# Editing a minibinder against an endonuclease/exonuclease/phosphatase domain protein

The target, a gammaproteobacterial endonuclease/exonuclease/phosphatase domain-containing protein: MRIESFEALRDLHRGHQYPSIAFGDFNVSSKDDNKYRVYENQSKEWHIAHIDGCYSCKGTYYFNSGNSWDFLDSIFISKNRGISFDVSSIKVHKTKSNTYKDSGKPYRFDPKLKKGVSDHFAMVAKINI

The starting 80-residue minibinder: MSTLELLVQTLPAPDDPDVRYLRFVLRRVGGPPVPPRARSPDGQPVVFIAFDPDRKARHVEILGADDSDPTVREVLERLR

A model of the two together, with the target as the first chain:
């Protein structure tokens, strides 16, 4: 997600006081997050799934050229609006069919072998509202 | 009080593996099943949902993508 989109998200959230969730592909690399503290800045208003939980998770995407894991995908929920994570439920969804055994990377769908799912892991959470 | 289960995943499009779309499943625990996939248009979308005091979905926006997808709307109507 670009900076302009985070501003739009902030404006939507601040336009009312209702409990809110935001989720999807924020497209924040670990490089950009380390440099600009993108998720840390968002955590002022949002509980963020991979910050609050997912303690053993490396990321949703592995960037081969940089040899790094990214949380490109995540789940935000409002702070202080009566909504909370079940923190122990927060995980990336790994199975034998969606994970390379040796590297632990997501197995991209290979139509020839009929194997794999996506180069992104799913993120999963339970939310109490 | 209710509990929502949310799964979020970026997937390659079936007809073009270089194109990505967002799949999500959002349901109340104990509620009816939702379709296996709720799709967004191509892009890097983020879905925003605000809930009213009765814990029903009140306001839905899709950032970074076209928000006219009827499958997304159908899933959210089951949260009302």
């Amino acid at each position: 997600m670009r900076i302009e989109s985070f501003e739009a998200l902030r404006d939507l959230h601040r336009g009312h006081q209702y409990p809110s969730i935001a989720f999807g592909d924020f497209n924040v690399s670990s490089k950009d997050d380390n440099k600009y503290r993108v998720y840390e800045n968002q955590s002022k208003e949002w509980h963020i799934a991979h910050i609050d939980g997912c303690y053993s998770c490396k990321g949703t995407y592995y960037f081969n050229s940089g040899n790094s894991w990214d949380f490109l995908d995540s789940i935000f929920i409002s702070k202080n609006r009566g909504i909370s994570f079940d923190v122990s439920s927060i995980k990336v969804h790994k199975t034998k069919s969606n994970t390379y055994k040796d590297s632990g990377k997501p197995y991209r769908f290979d139509p020839k072998l009929k194997k794999g799912v996506s180069d992104h892991f799913a993120m999963v959470a339970k939310i109490n509202i | 009080m209710s509990t929502l289960e949310l799964l979020v995943q970026t997937l390659p499009a079936p007809d073009d593996p270089d194109v990505r779309y967002l799949r999500f499943v959002l349901r109340r625990v104990g509620g009816p099943p939702v379709p296996p996939r709720a799709r967004s248009p191509d892009g890097q979308p983020v879905v925003f949902i605000a809930f009213d005091p009765d814990r029903k979905a009140r306001h839905v926006e899709i950032l970074g993508a076209d928000d006219s997808d009827p499958t997304v709307r159908e899933v959210l109507e089951r949260l009302r």

The site centered on two stretches of the target. The binder's first strand made backbone hydrogen bonds along target Met123 to Ile129, and its fourth strand did likewise along Pro19 to Asp25. Both laid hydrophobic side chains against target Phe23, while the target's helix around Leu12 and loop around His120 flanked the site.

All structures and binding effects here were computed, and none was tested experimentally. Each trial edited the binder and was compared with the incumbent, the best design so far.

## Trial 1: aspartate in place of Pro17, valine in place of Phe51

Predicted affinity fell. Binder position 17, in a loop, had no steady contact either way. On the fourth strand, Phe51 had covered target Pro19, Ile21 and Ile129; valine kept the backbone bond but packed only against Ile129. That lost hydrophobic coverage was the likelier cause.

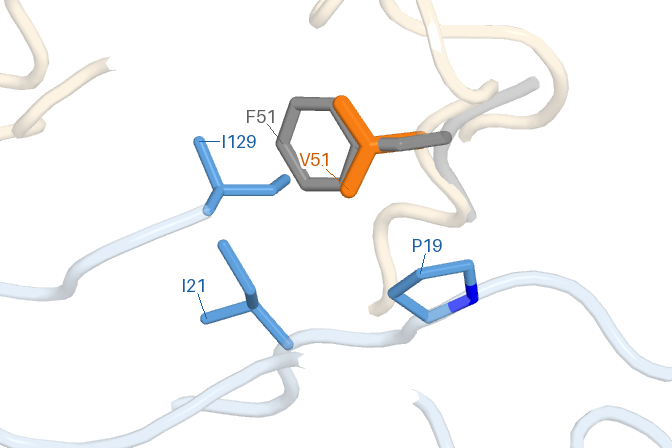
Valine in place of Phe51 near target Pro19, Ile21 and Ile129, with the old side chain gray, the new orange and the target blue. Each close-up shows one of several predicted models, with close polar atoms joined by dashes; some don't hold up in repeat predictions, and the text doesn't count them.

## Trial 2: aspartate in place of Leu4, valine in place of Leu7

Predicted binding was essentially unchanged. On the binder's first strand, Asp4 gave up packing against target Ile129 but preserved the backbone bond to Ile127. Val7 retained target Val124 and lost Ala122. Apparently neither leucine was indispensable.

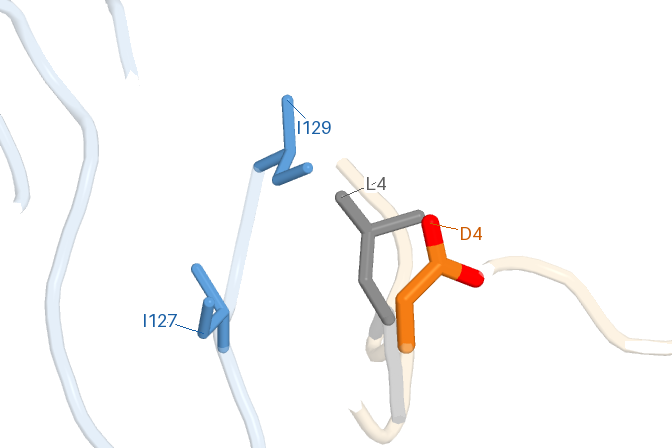
Aspartate in place of Leu4, with target Ile127 and Ile129.

## Trial 3: proline in place of Leu4, serine in place of Thr10

The calculation strongly disfavored this pair, and no reliable pose emerged. Binder Leu4 had bonded to the backbone of target Ile127, and Thr10 to target Asp73 and Ser118. Serine keeps a hydroxyl, but proline lacks the amide hydrogen used in strand pairing, making it the stronger suspect.

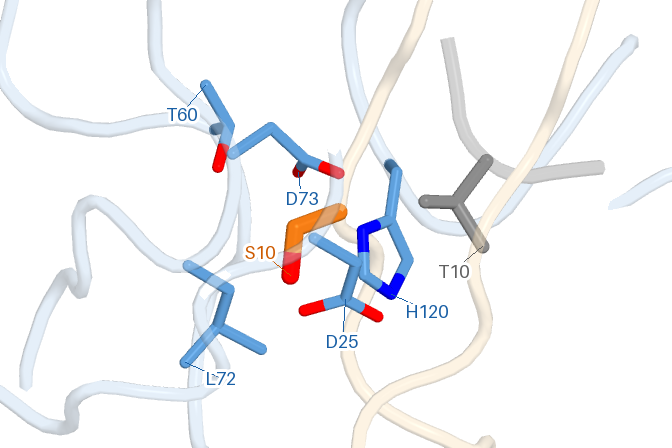
Serine in place of Thr10, overlaid on the earlier pose near target Asp25, Asp73 and His120.

## Trial 4: tyrosine in place of Glu61

Predicted affinity held about level. Both side chains, on the binder's fifth strand, rested against target Leu12. The aromatic ring found no new partner, and binder Arg58 lost contact with target Tyr18.

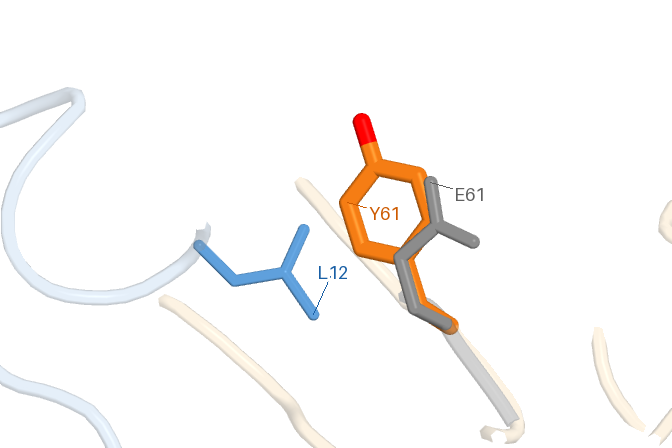
Tyrosine in place of Glu61, with target Leu12.

## Trial 5: arginine in place of Pro12

The predicted effect was neutral. On the binder's first strand, Pro12 had touched target Ser118; arginine instead formed a salt bridge with target Asp119. Binder Arg20 lost its own bridge to that aspartate, so one charge pair seemingly just replaced another.

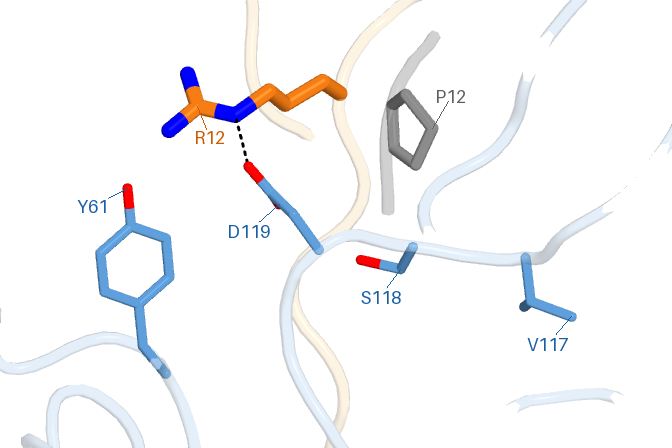
Arginine in place of Pro12, near target Ser118 and Asp119.

## Trial 6: tyrosine in place of Phe24, tryptophan in place of Phe48

Predicted binding hardly moved. Binder Tyr24, on the second strand, still met target Phe23. Phe48, on the fourth, had nestled among target Leu9, Leu12, His13, Ser20 and Trp46, whereas tryptophan contacted Ile21 instead. The contacts did not explain why such a rearrangement cost so little.

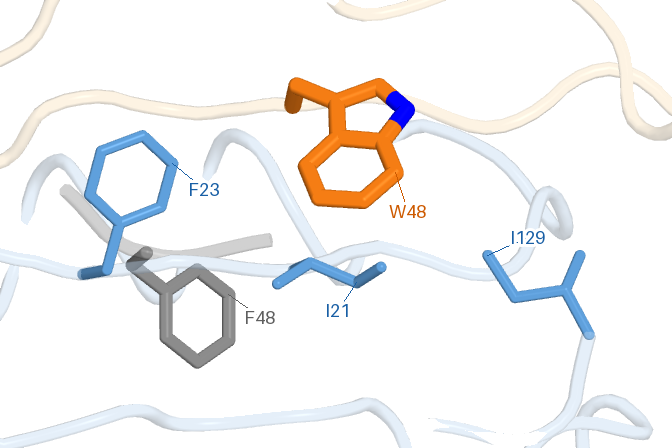
Tryptophan in place of Phe48 near target Ile21 and Phe23, with the old binder overlaid on the new pose.

## Trial 7: glutamate in place of Leu4, histidine in place of Leu6

This variant was predicted to bind far more weakly. Binder Leu6 had sat among target Phe23, Ile75 and Ile127. Now the first strand slipped by two residues, pairing His6 with target Ile127 and Glu4 with Ile129. Since an acid had been tolerated at position 4, polar histidine in a hydrophobic pocket seemed the likelier problem.

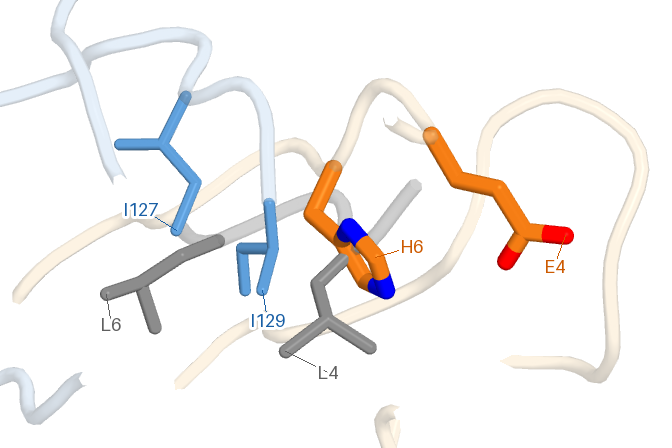
Histidine in place of Leu6 and glutamate in place of Leu4 near target Ile127 and Ile129, with the old binder overlaid.

## Trial 8: leucine in place of Phe24

The calculation showed no clear preference. Leucine packed against target Phe23, as phenylalanine and tyrosine had, suggesting that this binder position needed nonpolar surface but no ring.

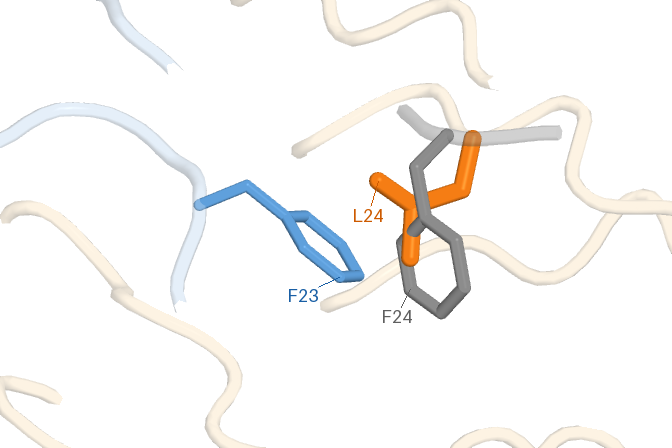
Leucine in place of Phe24, with target Phe23.

## Trial 9: tyrosine in place of Leu6, leucine in place of Phe51

Predicted affinity fell sharply, and the binder could not be placed with confidence. Tyrosine may have crowded Leu6's pocket beside target Phe23 and Ile75, while Leu51 removed the ring that had covered target Pro19 and Ile21. Either edit could have contributed.

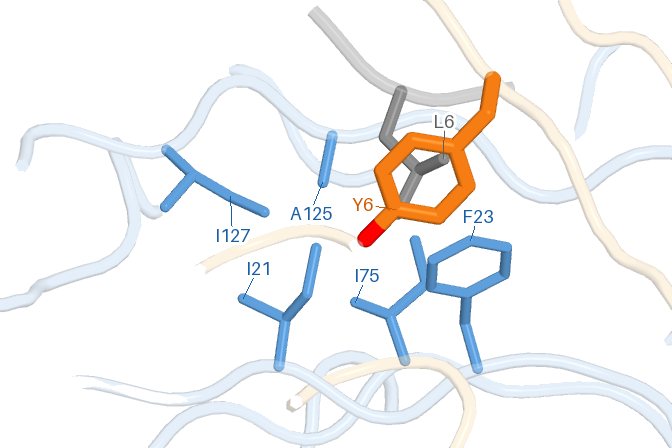
Tyrosine in place of Leu6, overlaid on the earlier pose near target Phe23, Ile75 and Ile127.

## Trial 10: lysine in place of Val8, proline in place of Leu11

The predicted effect was strongly negative. Binder Val8 had packed against target Phe23, Gly24 and Ile75 and bonded to the Met123 backbone; Leu11 had only grazed target Val117 and Ser118. The pose shifted, and neither replacement held a steady contact. A charge facing hydrophobic residues and a proline within the first strand were both plausible causes.

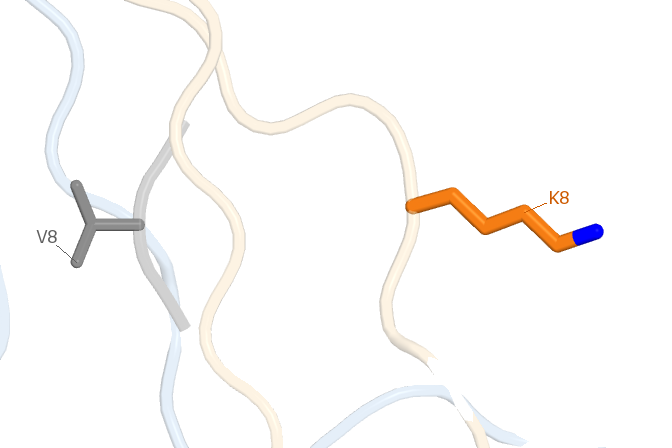
Lysine in place of Val8, with the old binder overlaid and no target residue close enough to draw.

## Trial 11: proline in place of Ser2

Predicted binding stayed about the same. Binder position 2 traded its backbone bond with target Ile129 for packing against Lys126, while neighboring Thr3 gained bonds to target Ile127 and Ile129. This terminal loop apparently had the freedom to accommodate proline.

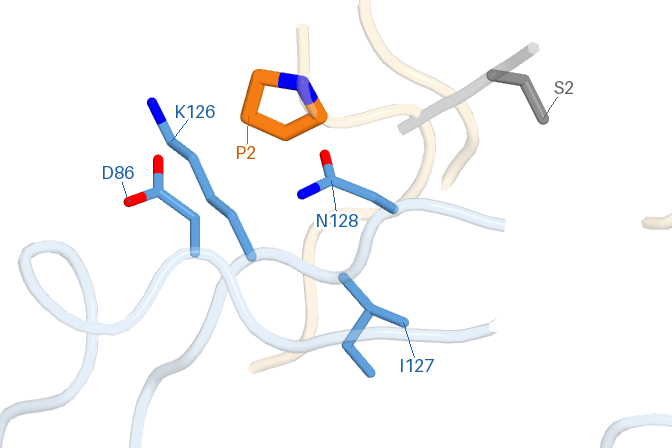
Proline in place of Ser2 near target Lys126 and Asn128, with the old binder overlaid.

## Trial 12: methionine in place of Leu4, glutamate in place of Leu26

Predicted binding was reduced. Binder Met4 kept leucine's contacts and added target Ile21. On the second strand, Leu26 had brushed that same isoleucine, but glutamate made no steady contact. The new charge may have suited these nonpolar surroundings poorly, though it was not tested alone.

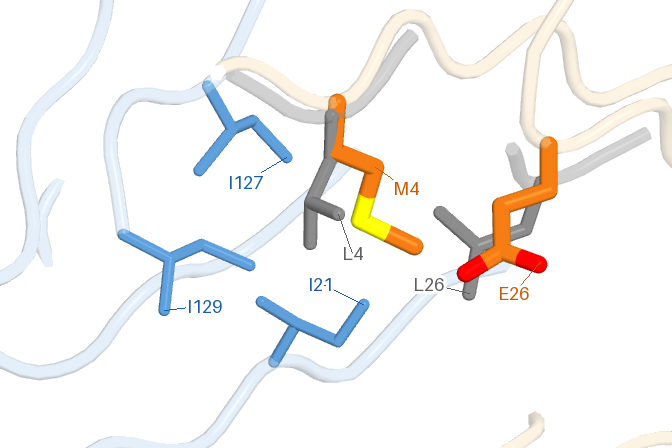
Methionine in place of Leu4 and glutamate in place of Leu26, with target Ile21, Ile127 and Ile129.

## Trial 13: arginine in place of Leu7, glutamine in place of Ala50

Predicted affinity rose, and this design became the incumbent. Binder Arg7 retained target Ala122 and Val124 and reached His93. On the fourth strand, Gln50 kept target His16 and added Tyr18. Longer side chains with polar tips plausibly suited these partly polar neighbors, but the credit could not be divided between them.

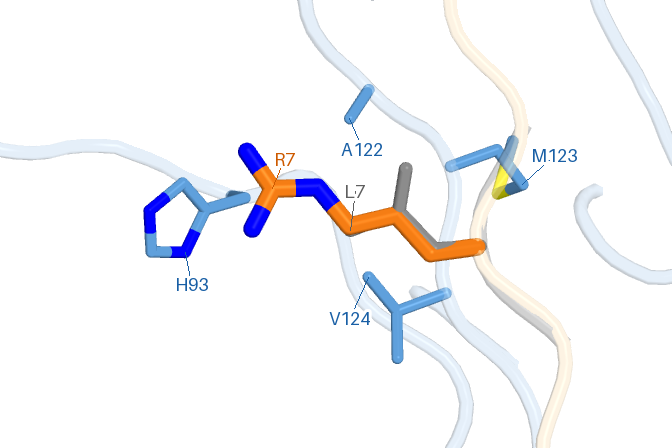
Arginine in place of Leu7, with target His93, Ala122 and Val124.

## Trial 14: tyrosine in place of Leu6, methionine in place of Pro53

The variant was heavily disfavored by the calculation. In a binder loop, Met53 touched target Tyr18 just as proline had. Tyr6 kept target Phe23 but lost Ile75, as did binder Val8, and Gln9 lost its bond to target His120. Again, a bulky ring seemed to disturb the first strand's fit.

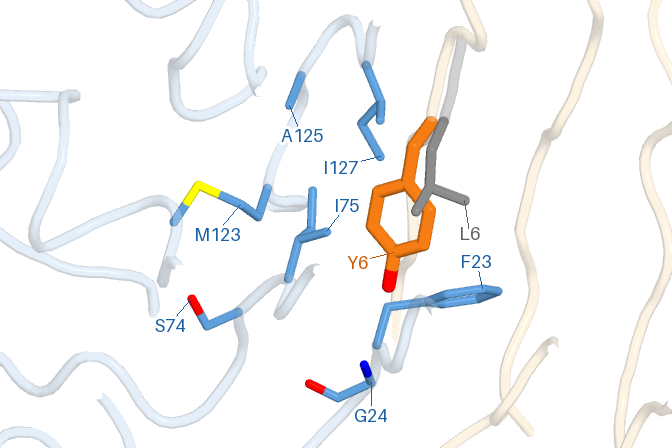
Tyrosine in place of Leu6, near target Phe23, Ile75 and Ala125.

## Trial 15: methionine in place of Gln9, asparagine in place of Thr10

Predicted binding was about unchanged. Binder Met9 exchanged a hydrogen bond to the target's His120 backbone for packing against Val117 and Ser118. Asn10 bonded to target Asp25 instead of Asp73. The gains and losses apparently balanced.

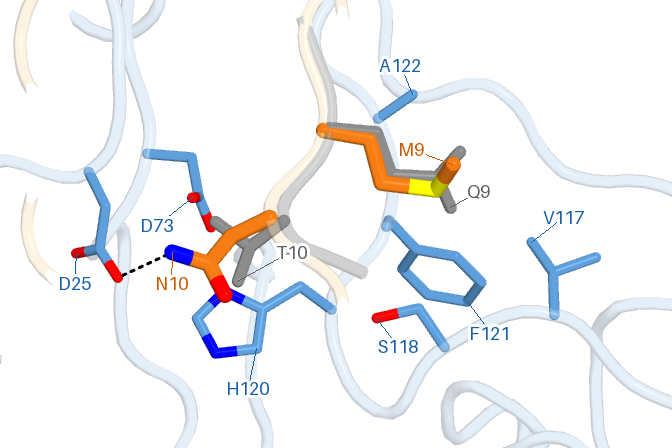
Methionine in place of Gln9 and asparagine in place of Thr10, near target Asp25, Asp73 and His120.

## Trial 16: alanine in place of Pro45

This design was predicted to bind more tightly and became the incumbent, carrying Arg7 and Gln50 forward. Binder position 45 kept its backbone bond to target Asp25. Binder Val8 gained packing against target Met123, while Gln44 and Val46 lost contacts. These changes did not clearly explain the improvement; removing proline may have relaxed the fourth strand.

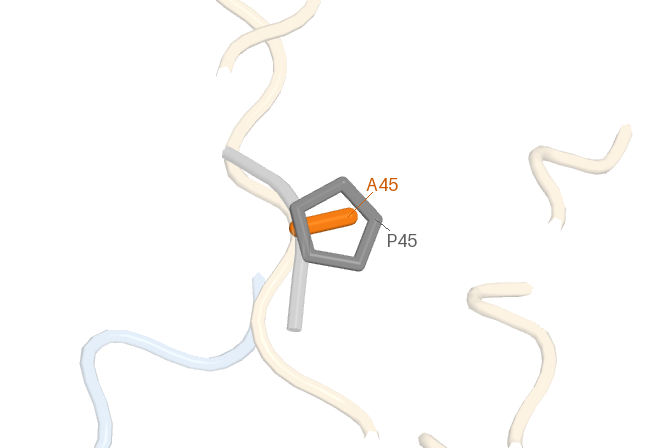
Alanine in place of Pro45, with no target residue close enough to draw.

## Trial 17: glutamate in place of Pro70

The predicted effect was negligible. This position in the binder's helix had no steady target contact before or after, and the incumbent stayed.

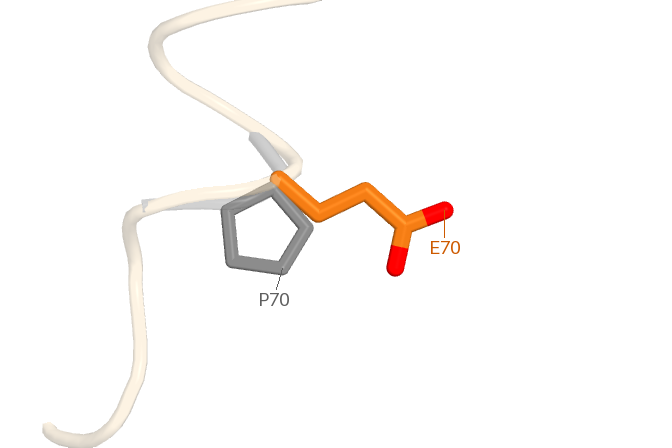
Glutamate in place of Pro70, with no target residue close enough to draw.

## What this target wants from a binder

The best design carried arginine in place of Leu7, alanine in place of Pro45 and glutamine in place of Ala50. It was predicted to bind far more tightly than the start, with a confidently modeled interface.

Its sequence: MSTLELRVQTLPAPDDPDVRYLRFVLRRVGGPPVPPRARSPDGQAVVFIQFDPDRKARHVEILGADDSDPTVREVLERLR

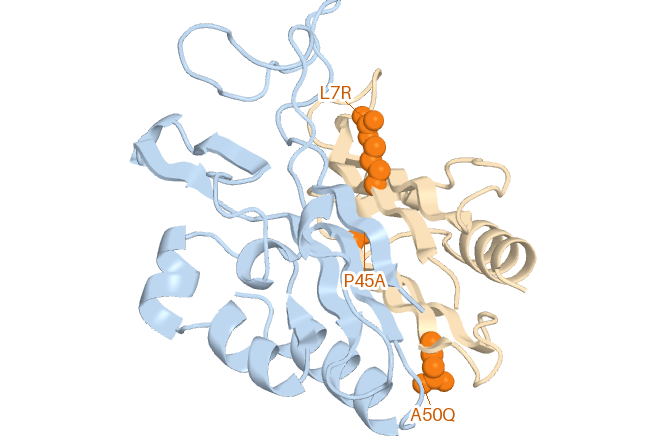
The final complex, with the target pale blue, the binder pale orange and the changed side chains as orange spheres.

The predictions favored two well-paired binder strands with a hydrophobic center: leucine at 6 and valine at 8 against target Phe23 and Ile75, and phenylalanine at 51 over target Pro19 and Ile21. Around that center, they favored Arg7 and Gln50 together, reaching target His93 and Tyr18, and alanine over proline at 45. Binder position 10 consistently offered a hydrogen bond to a target aspartate in the competitive designs, while positions 24, 48 and 61 tolerated alternatives.

The calculations argued against proline at binder positions 4 or 11, histidine or tyrosine at 6, charge at 8 or 26, and smaller side chains at 51. Each warning came from paired edits, so each remains an inference.